Substitutions in a minibinder against a Vibrio CobQ/CobB/MinD/ParA domain protein

The target is a CobQ/CobB/MinD/ParA nucleotide binding domain-containing protein from Vibrio.

Target sequence: MTIHVALISGKGGSNKSTLCKCLHKTLRQNDINVWGDDNDPQQHFMNYLNKNAIEPNQKDVMIYDTLGAWTSVNRDFIKALQNHQHVIIIPVGESDDGCNDEYLEAIKMLERIKELDGVFNVYVLYSSLHHAAKRPTKDDETFNKLGAKVINTFIPRLNKYKYQKILKDKKLNEVLKEVGVL

Starting binder sequence: MTLEELKEESKEMFEQLLEDAPMLELSEIRSDMVNFHKDVKKYYNLSEEELKKLWAYAEEKYKEYFLN

Predicted complex (target, then binder):
């Protein structure tokens, strides 16, 4: 039975795609048959897959790099996840004093998913945090009230993640275990 | 966060960089160390003396990465 892992961000960019690539590589390093799909116009994740992997016949995990725009296509995709074993991961980058666009987009996305009135397995993942920080906890209650669990592990801003130069990375494995994929 | 707590978290980062070093280019390791210094200065409002002490610790432990 395939586990569907959707990374959804309201803000487009390389951070979501970087996470998808890192998760794919980590699952492959665990000998998991994994493939992916990419509905972002920039196709960064699909280009990575085509260059670095071979599509398996049987897929234990499917990773989706999902554009966060609230279109009928994206709503239908998200609603369809309820029919499968799935995980939705909402990445959030570090806060900015004046404006935290990633936080606000994450809140908006969680509100929209909650309004679909379905049964979803939703997590928030802090990513691209500066290395010296522990993950923030001030917003955990807000995320929990919106139906999301906050992953205790965070992904720091390091070049090994940016370039997928990883080997059985402890943090990426912990993320996959916390969400029930490993 | 205190300077001592930051030093302990810095140890974990530097230990991870050493574990990752065979997979990274020297410039990538240096870039991570420079970004760490920049982030610490930005987010923890450390004095120049505190930053110098933190950087000196990193240089002592990982000098081949600073000398190139």
């Amino acid at each position: 039975m395939t586990i569907h892992v959707a990374l959804i961000s309201g803000k487009g960019g390389s951070n979501k795609s970087t996470l998808c690539k890192c998760l794919h590589k980590t699952l492959r390093q665990n000998d998991i048959n994994v493939w992916g799909d990419d509905n972002d116009p920039q196709q960064h994740f699909m280009n990575y897959l085509n260059k670095n992997a071979i599509e398996p016949n049987q897929k234990d995990v499917m990773i989706y790099d999902t554009l966060g725009a609230w279109t009928s296509v994206n709503r239908d995709f998200i609603k369809a996840l309820q029919n499968h074993q799935h995980v939705i991961i909402i990445p959030v980058g570090e806060s900015d004093d004046g404006c935290n666009d990633e936080y606000l987009e994450a809140i908006k996305m969680l509100e929209r998913i909650k309004e679909l009135d379905g049964v979803f397995n939703v997590y928030v993942l802090y990513s691209s945090l500066h290395h010296a920080a522990k993950r923030p906890t001030k917003d955990d209650e807000t995320f929990n009230k919106l139906g999301a669990k906050v992953i205790n592990t965070f992904i720091p801003r390091l070049n090994k993640y940016k370039y997928q130069k990883i080997l059985k990375d402890k943090k990426l494995n912990e993320v996959l275990k916390e969400v029930g994929v490993l | 966060m205190t300077l001592e707590e930051l030093k302990e978290e810095s140890k974990e980062m530097f230990e991870q960089l050493l574990e990752d070093a065979p997979m990274l280019e020297l410039s990538e390791i240096r870039s991570d160390m420079v970004n760490f210094h920049k982030d610490v200065k930005k987010y923890y409002n450390l004095s120049e003396e505190e930053l110098k002490k933190l950087w000196a610790y990193a240089e002592e432990k990982y000098k081949e990465y600073f000398l190139n």

All structures and outcomes here were predicted computationally, and none was tested by experiment.

Step 1 made two substitutions in the starting design, the initial reference: D20Y and D39N. The binder's D20, in helix 1, lay against the target's K160 and formed a salt bridge with it, while D39, in helix 2, rested on the target's H130 and paired with its R157. The variant ranked far lower and could not be placed reliably on the target. Neither tyrosine nor asparagine is charged, so lost salt bridges are a plausible cause, though the blame cannot be divided between the two.

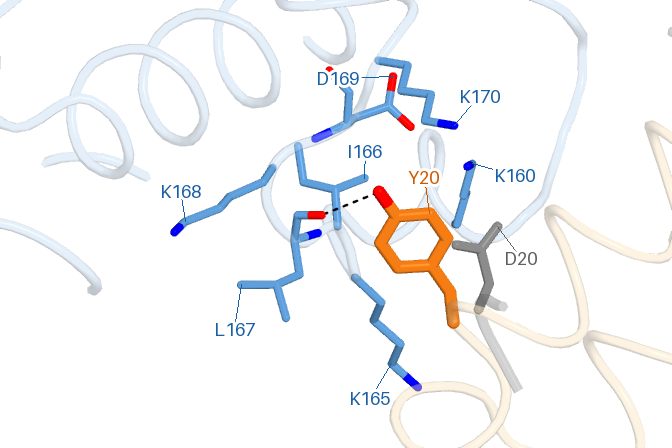
D20Y near the target's K160 and K165 to K170, with the old side chain in gray, the new one in orange and target residues in blue. Each close-up shows one of several predicted models, with close polar atoms joined by dashes; the text counts only contacts that most of the models share.

Step 2 tried M13K, at a helix 1 position with no consistent target contact. Computed binding went down, and the model was unsure where the binder sat. The contacts offer no explanation, although lysine may simply suit this spot less well than a nonpolar side chain.

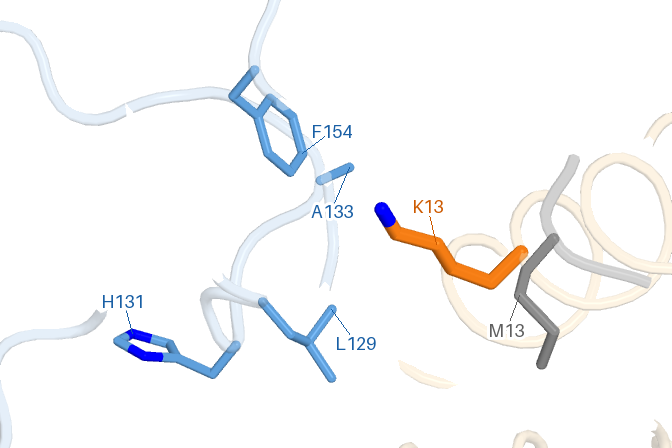
M13K with the target's L129, H131, A133 and F154.

Step 3 reversed a charge in helix 1 with E9K. The glutamate had only grazed the target's H131 and A133. The modelled interaction got much stronger, and this variant became the reference. Yet K9 merely brushed the target's A132, and the binder's M23 lost its packing on the target's I166 and L167, so the contacts do not account for the gain. Removing an acid may have subtly changed how the helix settled against this loop.

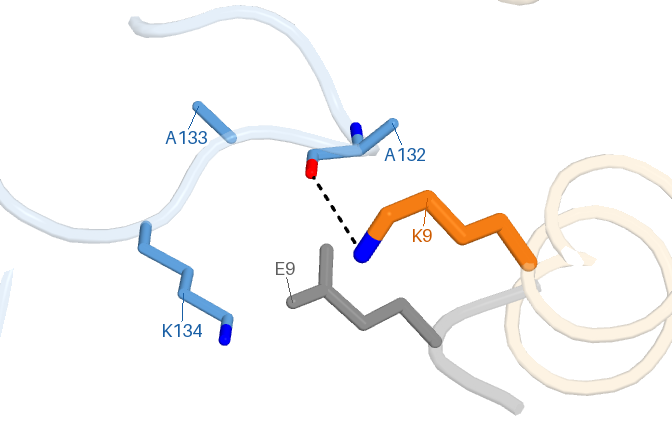
E9K beside the target's A132, A133 and K134.

In step 4, Q16I replaced a helix 1 glutamine that made only faint contact with the target's K160. The variant was predicted to bind more weakly than the reference. Residue 16 now had a backbone hydrogen bond with K160, and the binder's D20 gained contacts with the target's I166 and L167. However, the binder's E19 came close to the target's like-charged D169, and its S31 lost a hydrogen bond to the target's N159. Those costs may have outweighed the additions, and isoleucine has no polar group to offer nearby lysines.

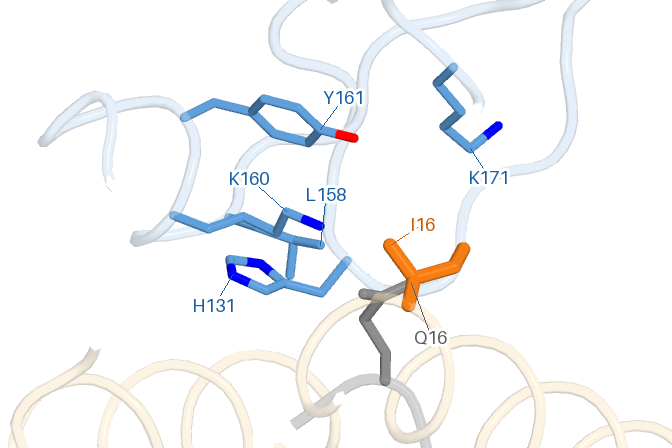
Q16I among the target's H131, L158, K160, Y161 and K171.

Step 5 tested D20W, exchanging the aspartate that paired with the target's K160 for a large aromatic residue. It was far inferior by the score. The tryptophan lay against the target's K160 and L167, and the binder's M23 gained a backbone hydrogen bond with the target's K165, but the salt bridge was gone. Extra packing apparently could not replace a small, charged partner for the lysine.

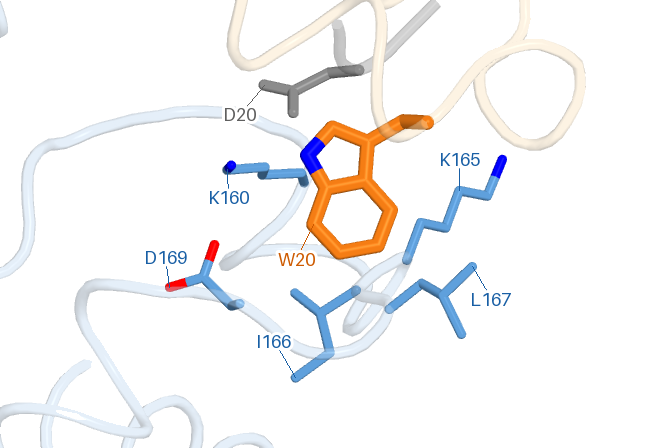
D20W with the target's K160, K165, I166, L167 and D169.

Step 6 combined M13H and D20E. In the current reference, the binder's M13 rested on the target's H131, and D20 still paired with the target's K160. Computed binding fell sharply. H13 only skimmed the target's L158, and the binder's F36 and Y44 both lost hold of the target's A132. E20 kept the salt bridge but lay near the target's acidic D169. A longer acid may fit poorly here, though the histidine could equally have been responsible.

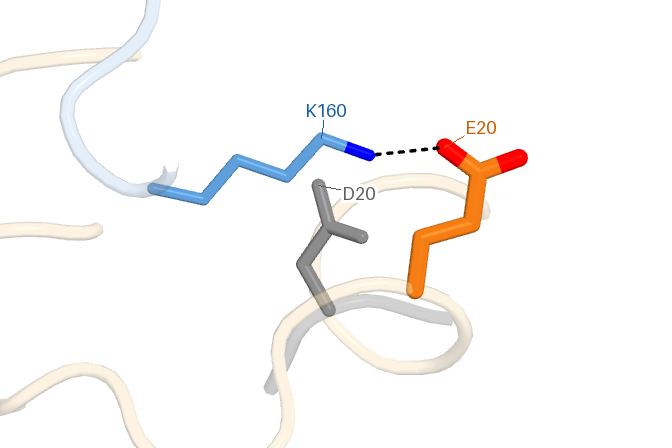
D20E and the target's K160.

Step 7 introduced K42N in helix 2, where the lysine hydrogen-bonded to the backbone of the target's D96. This variant ranked lower. N42 found no lasting partner, probably because asparagine is too short to reach that loop and lacks the positive charge that suits its acidic residues.

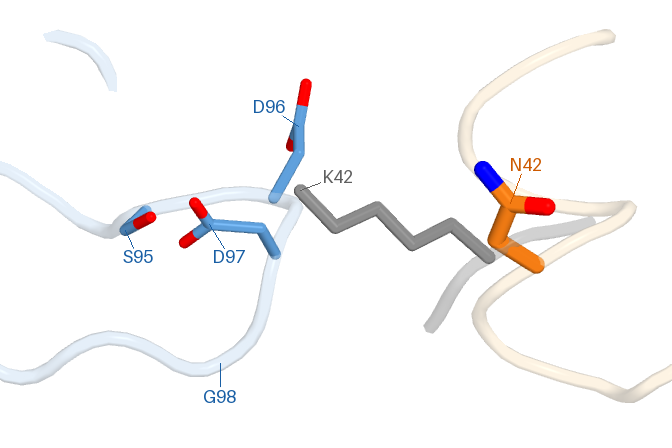
K42N next to the target's S95, D96, D97 and G98.

Step 8 paired Q16I with Y43K. The binder's Q16 lightly touched the target's K160, while Y43, in helix 2, hydrogen-bonded to the target's E94 and lay against its H130. The modelled interaction got much weaker, and no dependable binding arrangement emerged. Since Q16I alone had cost less, losing the tyrosine probably added to the damage. Lysine could in principle pair with E94, but has no ring to set against the histidine.

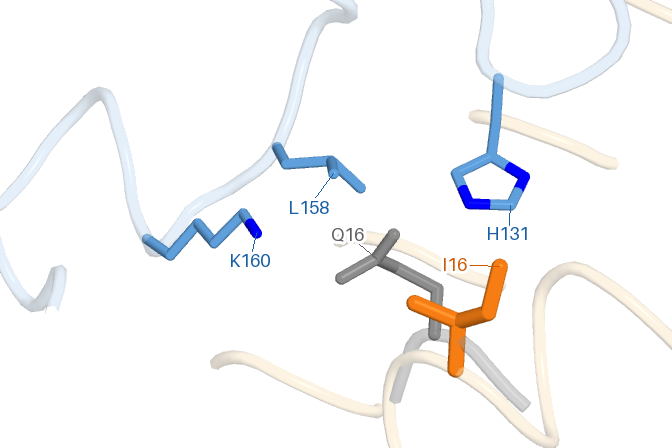
Q16I, with the variant laid onto the earlier design's pose, near the target's H131, L158 and K160.

Step 9 made E12D and Y43E. The binder's E12, in helix 1, had no regular target partner, whereas Y43 engaged the target's E94 and H130. The pair ranked far below the reference, and the binder's position was left uncertain. Glutamate at 43 would remove the ring and put an acid near E94, while aspartate at 12 is less favorable to a helix. Neither effect was isolated.

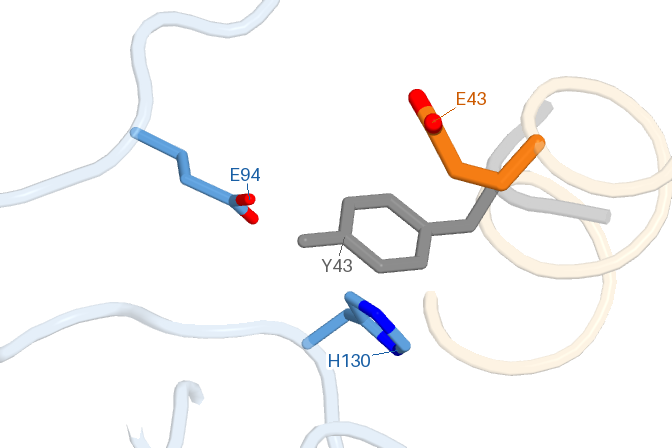
Y43E, with the variant laid onto the earlier design's pose, beside the target's E94 and H130.

Step 10 brought together K9H and L24R. The binder's K9 just reached the target's A132, and L24, in the loop after helix 1, nestled against the target's K160 and K165. Computed binding went down. H9 hydrogen-bonded to the backbone of the target's A132 and A133 and packed against A132 and K134, and the binder's Q16 also gained contacts. R24 kept the leucine's partners, but the binder's E28 lost its packing on the target's N159 and Y163. An arginine beside two lysines may have been unfavorable, though either substitution could have caused the drop.

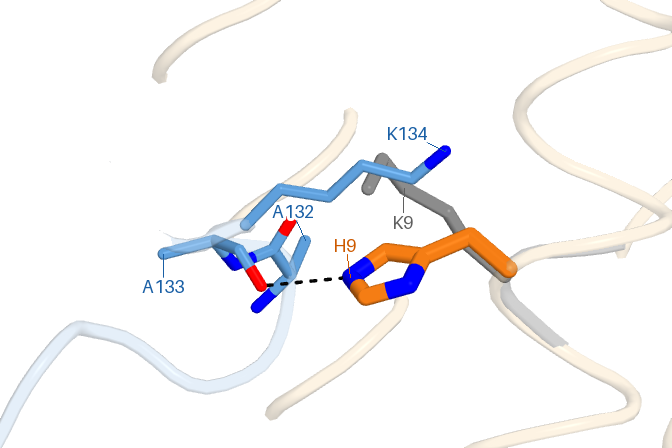
K9H, with the old binder laid onto the new pose, by the target's A132, A133 and K134.

Step 11 returned to the lysine that bonded to the backbone of the target's D96, this time with K42F. The variant was predicted to bind much more weakly, and the model could not settle on a placement. As with asparagine, the long, charged side chain was gone, and a bulky ring that cannot donate a hydrogen bond seems an even poorer match for this polar loop.

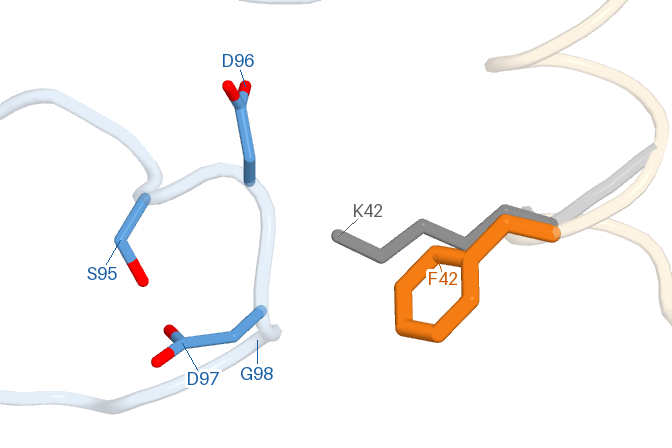
K42F facing the target's S95, D96, D97 and G98.

In step 12, D39T changed the helix 2 aspartate that touched the target's H130 and paired with its R157. The result was far inferior by the score. Threonine stayed against H130 but made no salt bridge. The binder's Y43 also came away from H130, and its Y44 lost a hydrogen bond to the backbone of the target's A132. The aspartate therefore seemed to help seat this end of the helix, in keeping with the result for the pair containing D39N.

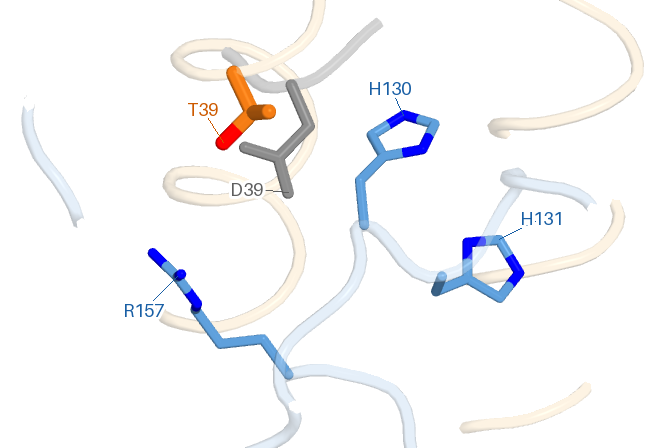
D39T with the target's H130, H131 and R157.

Step 13 tried V40R, at a helix 2 position only marginally in contact with the target's A132. Computed binding dropped steeply, with no trustworthy pose. A long, charged residue in place of a small nonpolar one may have crowded the interface or disturbed the binder's own packing.

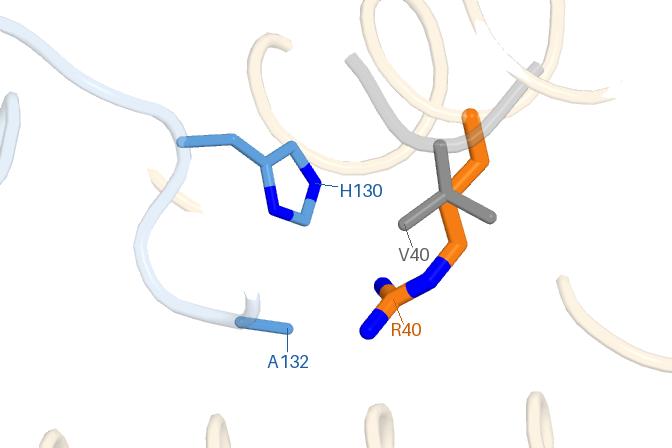
V40R near the target's H130 and A132.

Step 14 combined M23E and A58M. The binder's M23, in the loop after helix 1, leaned on the target's K165, while A58, in helix 3, had no persistent target contact. The variant ranked higher and became the reference, carrying both substitutions forward with E9K. E23 packed against the target's K165 and L167, and M58 stayed out of the interface. The binder's Q16 gained contacts with the target's L158 and K160, while its E28 lost packing on the target's N159. An acid plausibly suits this lysine-rich surface, but E23 formed no salt bridge, and an indirect contribution from M58 cannot be excluded.

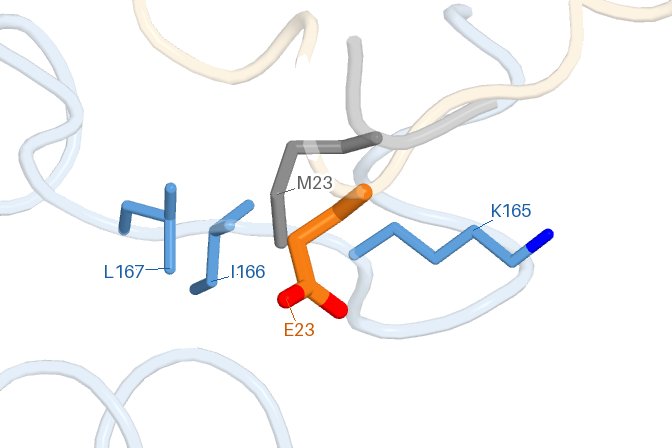
M23E beside the target's K165, I166 and L167.

Step 15 applied L24P to the loop leucine that sat against the target's K160 and K165. The modelled interaction got weaker. Proline kept neither contact. The binder's L17 shifted from the target's L158 to K160, its Q16 also left L158, and its E19 lost a salt bridge to K160, although E28 regained its packing on the target's N159. The leucine probably provided a neutral surface for the lysines' hydrocarbon stems, which a short, rigid proline could not supply.

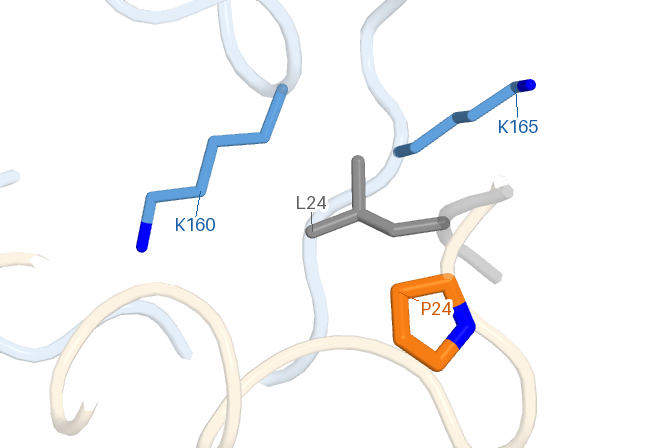
L24P with the target's K160 and K165.

Step 16 made Q16E. By now the binder's Q16 packed against the target's L158, K160 and K171, with a hydrogen bond to Y161 and a backbone hydrogen bond with K160. The variant was predicted to bind much more tightly and became the reference. E16 traded those contacts for a salt bridge with the target's K171. The binder's L17 moved from the target's L158 to K160, and its D20 gained a backbone-to-backbone hydrogen bond with the target's L167 and packing on D169. The binder's E19 lost its salt bridge to K160 but also moved clear of D169. Given that isoleucine had ranked lower here, the position seemed to reward charge pairing over nonpolar bulk.

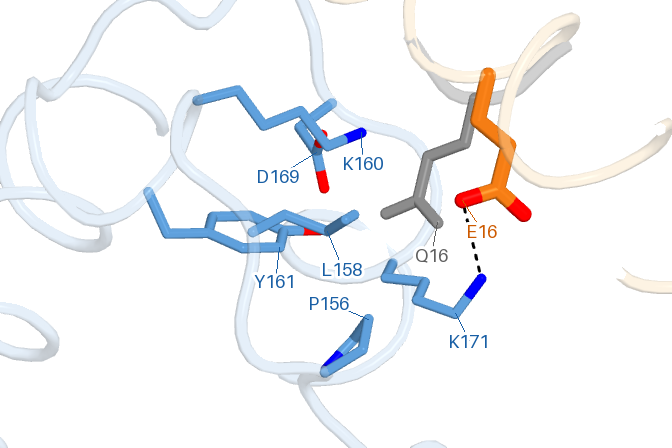
Q16E among the target's P156, L158, K160, Y161, D169 and K171.

The best design overall carried E9K, Q16E, M23E and A58M. It ranked far higher than the start, and its interface was predicted with confidence.

Final binder sequence: MTLEELKEKSKEMFEELLEDAPELELSEIRSDMVNFHKDVKKYYNLSEEELKKLWAYMEEKYKEYFLN

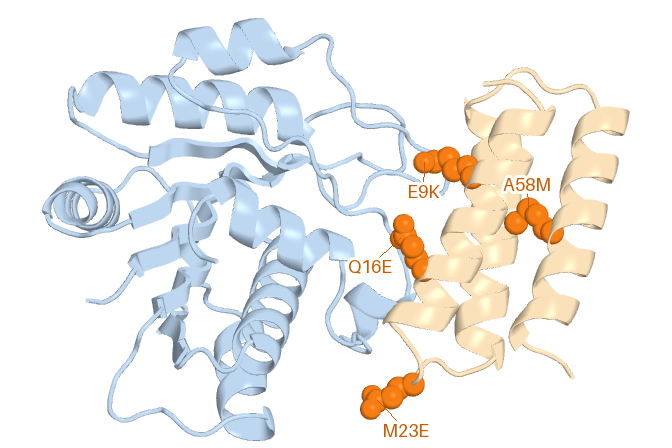
The whole final complex, with the target in pale blue, the binder in pale orange and the side chains that differ from the start as orange spheres.

The predictions favor a binder that meets the target's lysine-rich stretch with well-placed acids. In the final model, the binder's E16 paired with the target's K171, E19 with K170, D20 with K160 and E28 with K165. Aspartate was preferred at binder position 20 despite the nearby target D169. Around these pairs, the binder's L17 and L24 supplied nonpolar packing against K160, while its E28, S31 and D32 hydrogen-bonded to the target's N159.

At the target's H130 to A133 loop, the predictions favor the binder's aromatic F36, Y43 and Y44, together with lysine at 9 and aspartate at 39. In the final model, that aspartate hydrogen-bonded to the target's H131 and no longer paired with R157. A lysine at binder position 42 reached the backbone of the target's D96.

The changes to avoid in the binder, by these predictions, are aromatic residues at 20 or 42, asparagine at 42, isoleucine at 16, threonine at 39, proline at 24 and positive charges at 13 or 40. Charged replacements for Y43 also look unfavorable, although they were tried only alongside other substitutions.